# A minibinder against a plant family 36 glycosyl hydrolase

The starting design is an 86-residue minibinder that sits along an exposed strand of a family 36 glycosyl hydrolase from flowering plants (Mesangiospermae). All structures and outcomes here are computed, and statements about binding reflect the predicted quality of the interface, untested by experiment.

Target sequence, possibly a single domain: MAYPECYKPVSGFVSPNDVEWEQKALTAKFRGTNQFAVYLSKSNELYLLISKERIDIILQPSSFEIFTFSPVYNLTPTLKFASIGLENMFNSGGAIESLEYIKSNEGVACVKIMIKGTGKFLAYSSEKPKEVNLNEKKVELLEWAGNGRLGFDIPWVGGKLSDVLIMF

Starting binder sequence: GSSFSSTEDVENFLAKIDPGKFKELDLSNPEDAKIAIELLSILLGISKEEAAKFLESRFNDEDSDTQIYVRMKGPDGSVFIARIVR

Backbone model:
């Protein structure tokens, strides 16, 4: 059953530019940011990439990785945001039904998200939100890391949509 | 639906549908969507309904240029890539 040569690590690169056909998917809407958040679902890692940067990865034989490339929006001169979605927690499901960026005034921004289902919502954010409201209640366990990883749990609410408001 | 939880099963599945090493799947095409859902169901060991919700959680805005790449490596070191778009 052992296949030593087939089980050796093989390094590889993934970036928006390493696969030249990825550039064809970039729209003029996102060229101003020139950045992507990339989430690796199996590794549970999040990176902020410029379109020509690369991620060095090593795939073991008989393994896989799922990369989500999400365009980064500049909500304010200092605030970058990219929605990833719900973390892959096997046997959980959910859908982001809508996402709206609100630039309500100078230096203040909000992200409004309608989510169906349950799981951990993940995003890249260059700044820590001042507050996150889930169904008009403040999220008490807000995860934010200096590398910009933002996360919080979406509880099961009986098949109804969860209304998320991220305030900066 | 049935699902397979090994990379070998995924390689066999892709070989039946697209014997090449790269597959582009457009979710607006019903046949591509079925393939994408089946692939993720096999890889993640989840139901097809849950795989569909996984995809919906990534493609959350009609204006979004989100893309998903699934990179797989077989036991012999061969690499398969599926690119999923909407």
């Amino acid at each position: 059953m052992a296949y030593p040569e087939c089980y050796k690590p093989v390094s590889g690169f993934v970036s928006p530019n390493d696969v030249e056909w990825e550039q064809k998917a970039l729209t003029a809407k996102f060229r101003g940011t020139n950045q992507f958040a990339v989430y690796l679902s199996k590794s549970n890692e999040l990176y902020l990439l410029i379109s020509k940067e690369r991620i060095d990865i090593i795939l073991q034989p008989s393994s896989f990785e799922i990369f989500t490339f999400s365009p980064v929006y500049n909500l304010t001169p200092t605030l970058k945001f990219a929605s990833i979605g719900l973390e892959n927690m096997f046997n959980s499901g959910g859908a982001i039904e809508s996402l709206e960026y609100i630039k309500s005034n100078e230096g203040v921004a909000c992200v409004k998200i309608m989510i169906k289902g349950t799981g951990k919502f993940l995003a890249y954010s260059s700044e820590k939100p001042k507050e996150v409201n889930l169904n008009e209640k403040k999220v008490e366990l807000l995860e934010w890391a200096g590398n910009g990883r933002l996360g919080f749990d979406i509880p099961w609410v009986g098949g109804k949509l969860s209304d998320v408001l991220i305030m900066f | 639906g049935s699902s397979f939880s090994s990379t070998e099963d995924v390689e066999n599945f892709l070989a039946k549908i697209d014997p090449g090493k790269f597959k582009e799947l457009d979710l607006s095409n019903p046949e591509d969507a079925k393939i994408a859902i089946e692939l993720l169901s096999i890889l993640l060991g989840i139901s097809k309904e849950e795989a569909a919700k996984f995809l919906e959680s990534r493609f959350n805005d009609e204006d979004s240029d989100t893309q998903i790449y699934v990179r797989m490596k077989g036991p012999d070191g061969s690499v398969f890539i599926a690119r999923i778009v909407r």

The binder's second strand pairs with the target through backbone hydrogen bonds, running from binder Gln67 to Lys73 and from target Phe69 back to Ser62. Nearby, binder Leu43, Leu44 and Ile46 cover a hydrophobic patch formed by target Phe64, Ile66 and Phe90. From the binder's third helix, Arg58 reaches target Thr68, Ile84 and Leu86.

## 1. Tyrosine in place of Arg83

Arg83, on the binder's third strand, has no lasting contact with the target. With tyrosine there, the mutant ranks far worse than the starting design, and the model finds no reliable way to seat it. Interface contacts do not explain the loss.

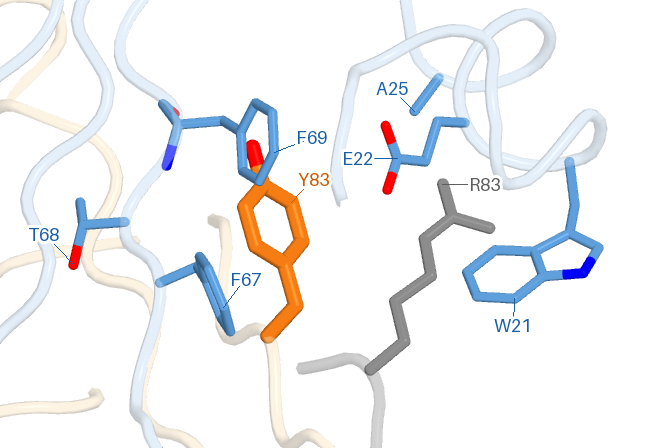
Tyrosine (orange) in place of Arg83 (gray), overlaid on the earlier pose, with target residues including Trp21, Phe67 and Phe69 in blue. Throughout, dashed lines are the polar contacts of just the one model drawn; only those that persist from model to model count as bonds in the text.

## 2. Histidine in place of Gln67

Binder Gln67 shares a backbone hydrogen bond with target Phe69. Histidine makes the modelled interaction much weaker, leaving the binder's position uncertain. Since histidine could form the same backbone bond, the likelier difficulty is the fit of its rigid ring.

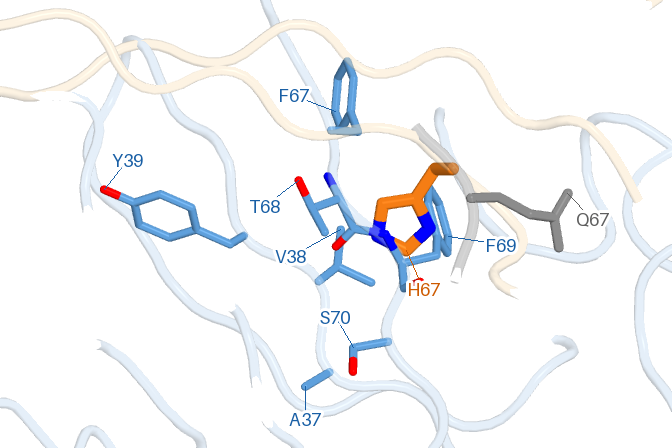
Histidine in place of Gln67, overlaid on the earlier pose near target Tyr39, Thr68 and Phe69.

## 3. Isoleucine in place of Leu44

Leu44, in the binder's second helix, rests against target Phe64, Ile66 and Phe90. The predicted effect of isoleucine is neutral, and leucine stays. In a shifted pose, Ile44 keeps those partners and adds target Met89, suggesting that the patch accepts either aliphatic shape.

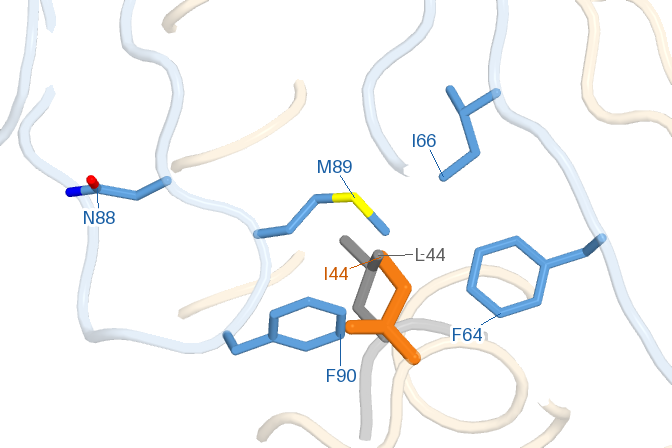
Isoleucine in place of Leu44, with target Phe64, Ile66, Met89 and Phe90.

## 4. Tryptophan in place of Asp63

Asp63 lies in a binder loop and only grazes target Tyr73. The tryptophan mutant is far less likely to bind, by the model, and has no dependable placement. A large ring may not fit here, or the loop may need aspartate to hold its shape.

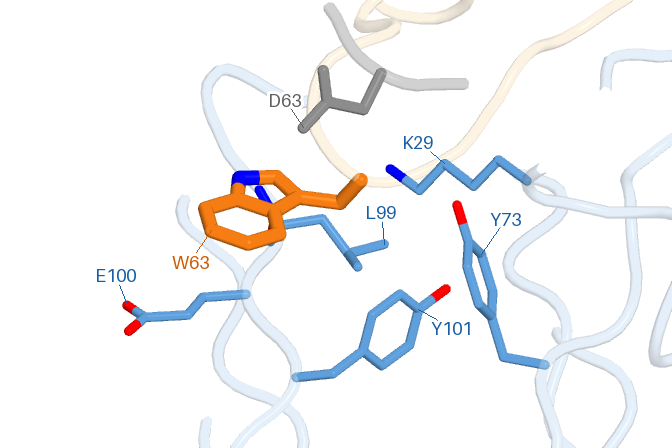
Tryptophan in place of Asp63, overlaid on the earlier pose near target Lys29, Tyr73 and Tyr101.

## 5. Histidine, glutamate and asparagine in place of Arg58, Gln67 and Gly74

Binder Arg58 lies against target Ile84 and hydrogen-bonds to Thr68 and the Leu86 backbone. On the pairing strand, Gln67 bonds to target Phe69, while Gly74 brushes target Pro61 and Ser62. Together the substitutions have a large negative predicted effect.

The pose moves, and His58 touches only target Thr68. Glu67 preserves the backbone bond, and Asn74 finds no steady partner. Losing the arginine's hydrogen bonds is a plausible cause, though this mutant cannot separate the three changes.

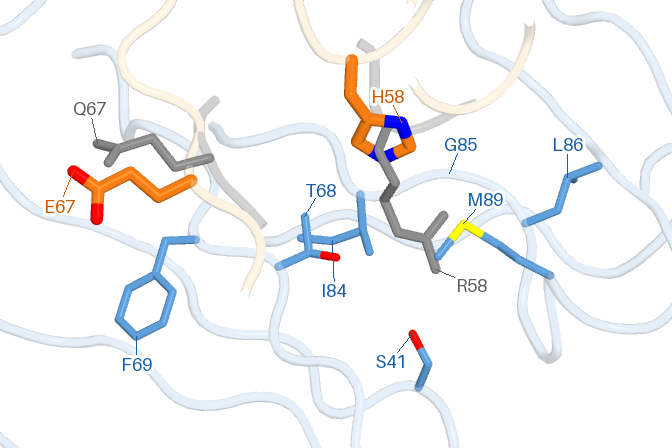
Histidine in place of Arg58 and glutamate in place of Gln67, with target Thr68, Phe69, Ile84 and Leu86.

## 6. Tyrosine, aspartate and phenylalanine in place of Leu43, Glu50 and Ile68

Binder Leu43 leans on target Phe64, Glu50 has no regular partner, and Ile68 lightly touches target Ile66, Phe67 and Thr68. This mutant ranks far below the starting design, still the best design so far. No trustworthy arrangement of the complex emerges, so the contacts cannot show which substitution is responsible.

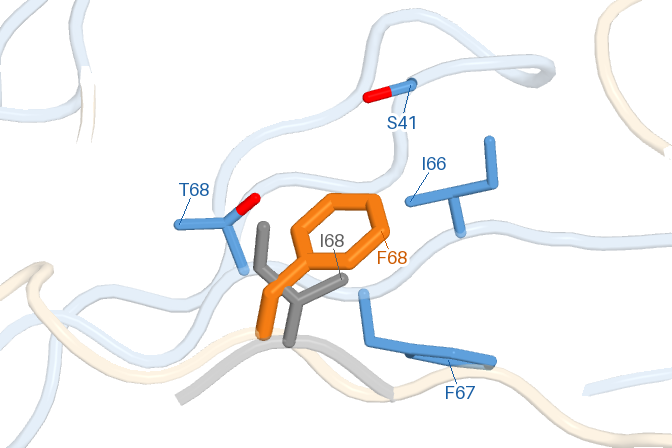
Phenylalanine in place of Ile68, from the triple mutant overlaid on the earlier pose, with target Ser41, Ile66, Phe67 and Thr68.

## 7. Phenylalanine alone in place of Ile68

Here the only change is at binder Ile68, which skims target Ile66 through Thr68. The modelled interaction again gets much weaker, with no settled pose. Phenylalanine alone is thus enough for a loss like the preceding one, perhaps because its ring crowds the paired strands. The separate effects of Tyr43 and Asp50 in the binder remain unknown.

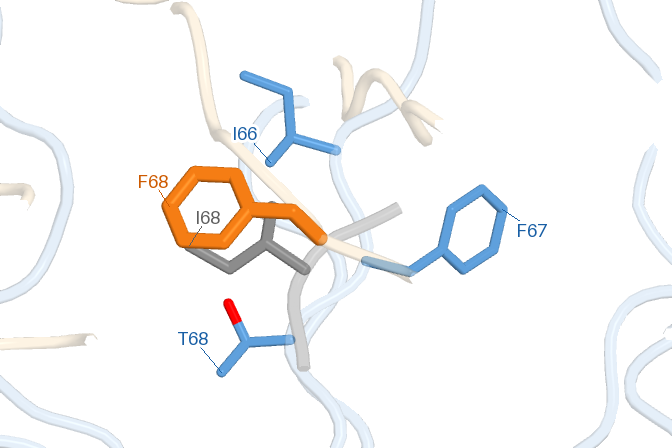
Phenylalanine alone in place of Ile68, overlaid on the earlier pose beside target Ile66, Phe67 and Thr68.

## 8. Tryptophan in place of Asp76

Asp76, in the loop after the binder's pairing strand, makes marginal contact with target Cys6. By the model, tryptophan makes binding far less likely, and the binder cannot be placed with confidence. So slight a contact hardly explains this, but aspartate often stabilizes tight turns and may do so here.

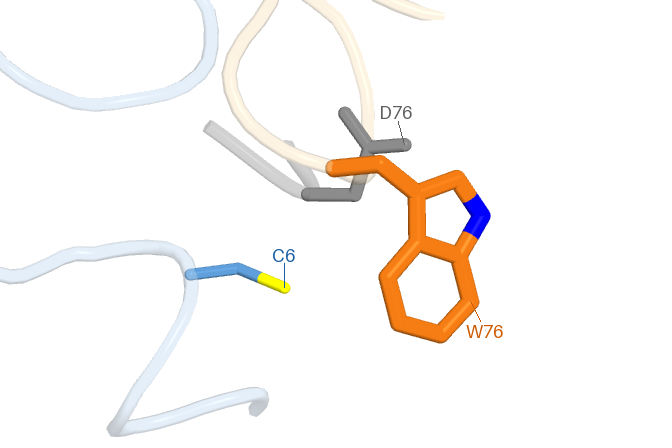
Tryptophan in place of Asp76, overlaid on the earlier pose near target Cys6.

## 9. Methionine in place of Phe22

Phe22 belongs to the binder's first strand and does not consistently reach the target. The methionine mutant ranks about the same and is not kept. Met22 also lacks a partner, although the pose shifts and binder Asp65 meets target Pro71. The position seems to tolerate another hydrophobic side chain.

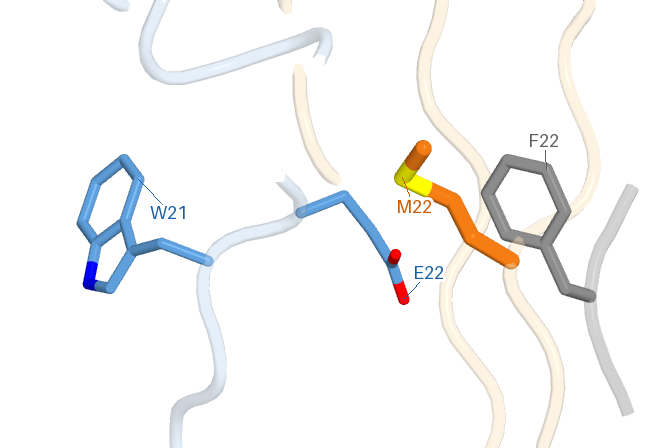
Methionine in place of Phe22, with target Trp21 and Glu22.

## 10. Histidine in place of Ser57

Ser57, in the binder's third helix, sits just within reach of two target segments, Ile84 to Leu86 and Gly94 to Ile96. The predicted effect of histidine is strongly negative. No convincing pose remains, possibly because the imidazole ring is too bulky for the space beside these segments.

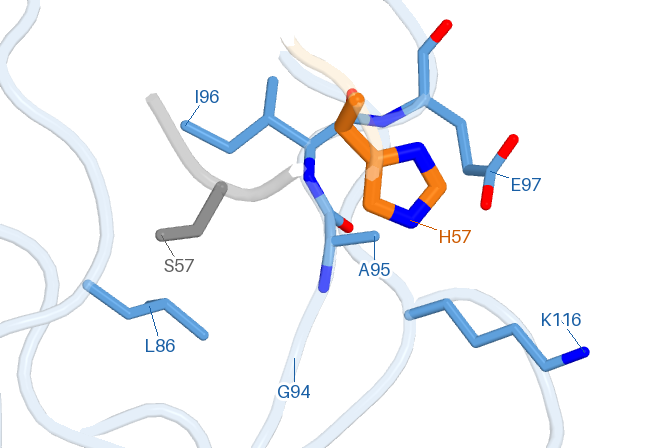
Histidine in place of Ser57, overlaid on the earlier pose near target Leu86, Gly94, Ala95 and Ile96.

## 11. Aspartate in place of Ser57

The same serine, loosely touching the target around Leu86 and Ile96, now becomes aspartate. The modelled interaction gets stronger, and this mutant becomes the best design so far.

Asp57 fits against target Gly85, Leu86 and Ala95 and hydrogen-bonds to the backbone of Leu86 and Ile96. A compact carboxylate is well suited to accepting bonds from backbone NH groups, which probably explains the gain. The pose also adjusts, bringing binder Asp65 against target Pro71 and binder Glu56 close to the like charge of target Glu97.

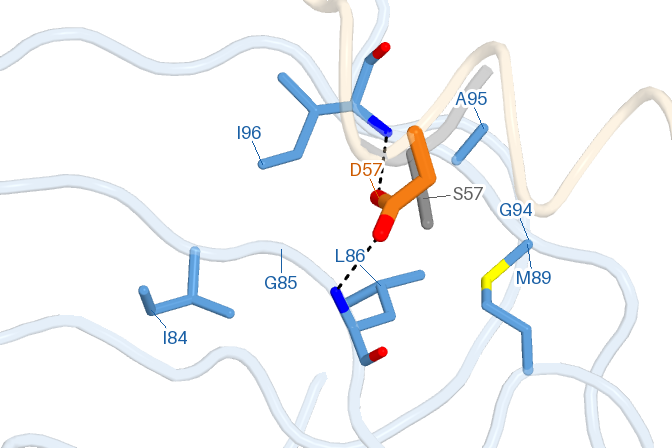
Aspartate in place of Ser57, with target Gly85, Leu86, Ala95 and Ile96.

## 12. Lysine, phenylalanine and methionine in place of Thr66, Gln67 and Ser78

In the design carrying Asp57, binder Thr66 skirts target Thr68 through Pro71. Gln67 touches target Leu26 and bonds to the Phe69 backbone, while binder Ser78 has no stable contact. The mutant ranks far worse than the best design so far, and its placement is unresolved. A ring at position 67 may again be at fault, but the other substitutions could contribute.

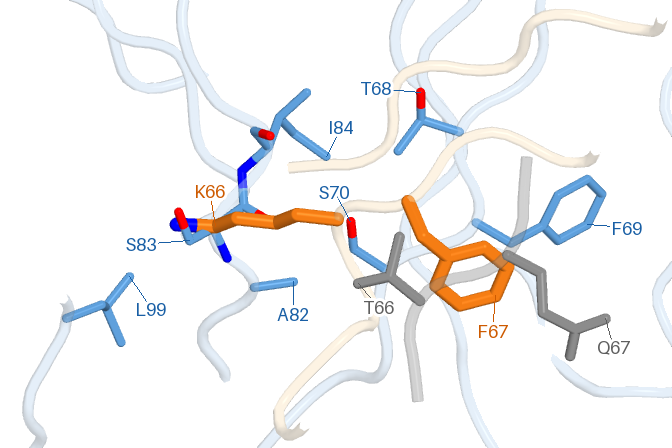
Phenylalanine in place of Gln67 and lysine in place of Thr66, overlaid on the earlier pose near target Thr68, Phe69 and Ser70.

## 13. Asparagine in place of Arg86

Arg86 ends the binder chain and has no persistent target contact. With asparagine, the design is more likely to bind, by the model, and the substitution is carried forward alongside Asp57. Asn86 does not engage the target either, though binder Lys53 gains contact with target Gly94. The contacts offer no clear reason for the improvement.

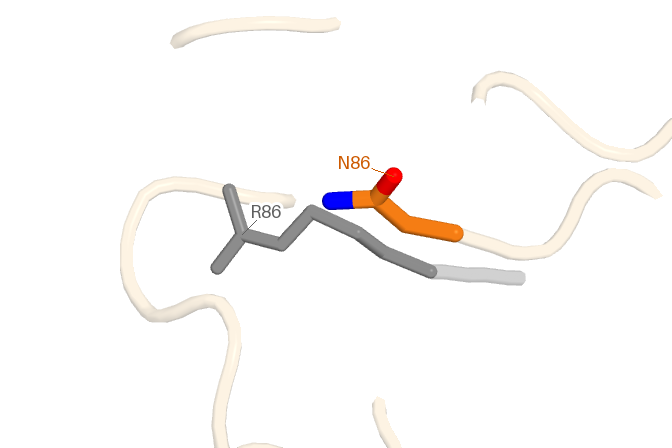
Asparagine in place of Arg86, with no target residue near enough to be drawn.

## 14. Alanine, isoleucine and leucine in place of Lys53, Val70 and Gly74

Binder Lys53 stretches from the third helix across target Gly93, Gly94 and Ala95. On the pairing strand, Val70 meets target Ile66, and Gly74 grazes target Pro61 and Ser62. The combined predicted effect is positive, and all three substitutions join the best design so far.

Ala53 retains only target Gly93, while Ile70 and Leu74 keep their predecessors' contacts. Elsewhere, binder Glu50 reaches target Phe90, and binder Glu56 forms a salt bridge with target Lys116. Removing the lysine may free Glu56 for that pairing, and isoleucine may fill its space better, but no single substitution can be credited.

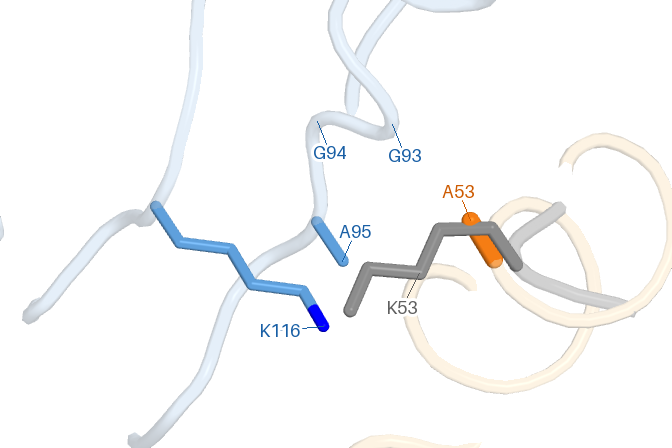
Alanine in place of Lys53, with target Gly93, Gly94, Ala95 and Lys116.

## 15. Phenylalanine in place of Arg58

Binder Arg58 still contacts target Ile84 and hydrogen-bonds to Thr68 and the Leu86 backbone. Phenylalanine weakens the modelled interaction greatly, so arginine stays.

Phe58 touches only target Thr68. As the pose shifts, binder Leu44, Glu50 and Glu56 part from target Ile66, Phe90 and Ala95, respectively, while binder Thr7 gains a hydrogen bond to target Ser62. The site appears to need arginine's reach and hydrogen-bond donors, consistent with the earlier mutant containing His58.

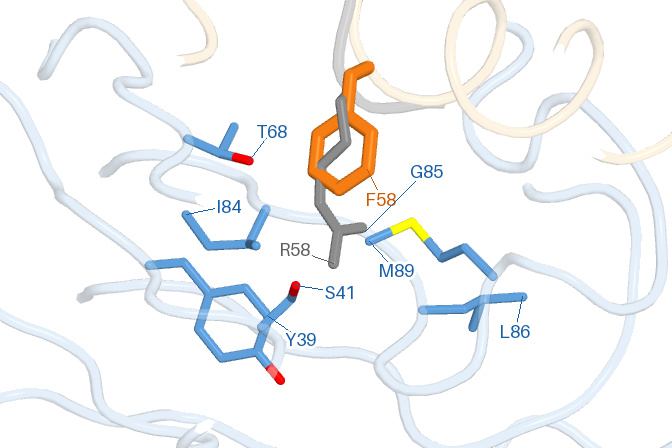
Phenylalanine in place of Arg58, with target Thr68, Ile84 and Leu86.

## 16. Methionine in place of Tyr69

Binder Tyr69 pairs with the backbone of target Phe67 and lies against target Phe67 and Phe69. Methionine leaves the ranking essentially unchanged, and tyrosine is retained. Met69 keeps both interactions with target Phe67 and trades target Phe69 for Trp21. A flexible hydrophobic chain apparently serves this aromatic surface about as well as a ring.

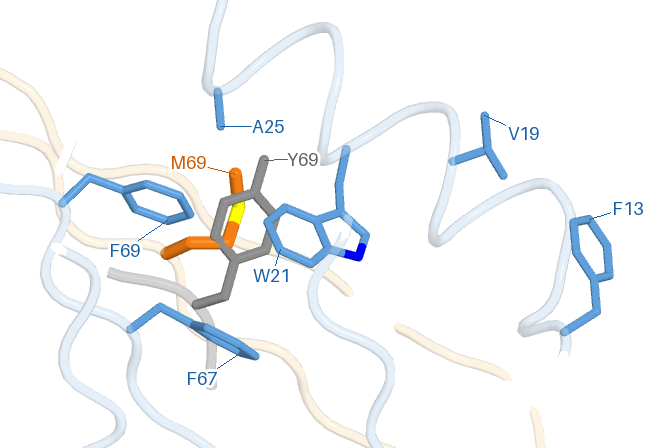
Methionine in place of Tyr69, with target Trp21, Phe67 and Phe69.

## The final design and what the target wants

The best design overall is mutant 14, which carries Ala53, Asp57, Ile70, Leu74 and Asn86. It ranks far better than the starting design, and its interface is confidently predicted.

Final binder sequence: GSSFSSTEDVENFLAKIDPGKFKELDLSNPEDAKIAIELLSILLGISKEEAAAFLEDRFNDEDSDTQIYIRMKLPDGSVFIARIVN

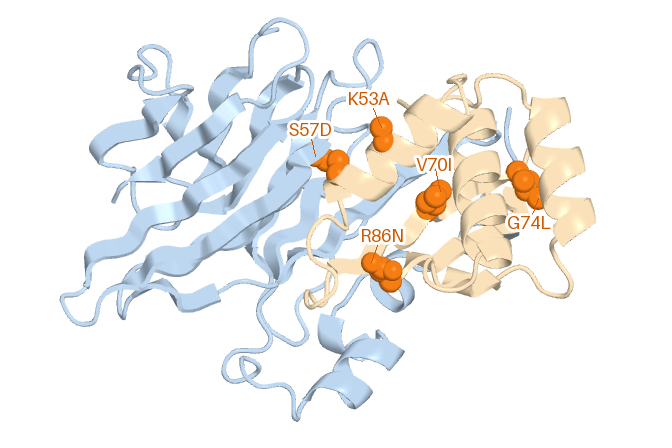
The whole final complex, with the target pale blue, the binder pale orange and side chains that differ from the start as orange spheres.

The predictions favor a binder that pairs with the target backbone from Ser62 to Phe69, through binder positions 67, 69, 71 and 73. In the final model, binder Ser2 and Phe4 add backbone bonds to target Phe64 and Ser62. Hydrophobic side chains flank the pairing: binder Leu43, Leu44, Ile46, Phe54 and Ile70 cover target Phe64, Ile66, Met89 and Phe90. Position 44 accepts leucine or isoleucine, and position 69 tyrosine or methionine.

On the binder's third helix, the predictions favor polar side chains that bond to the target's backbone: aspartate at 57 for target Leu86 and Ile96, and arginine at 58 for target Leu86, with a further bond to Thr68. Binder Glu56 adds a salt bridge to target Lys116. Ala53, Ile70 and Leu74 are supported only as a group, and Asn86 helps for no evident reason.

The predictions disfavor histidine at binder positions 57 and 67, phenylalanine at 58 and 68, tryptophan at loop positions 63 and 76, and tyrosine at 83. Every mutant that introduces an aromatic ring ranks far worse, even where the original residue has little or no contact with the target.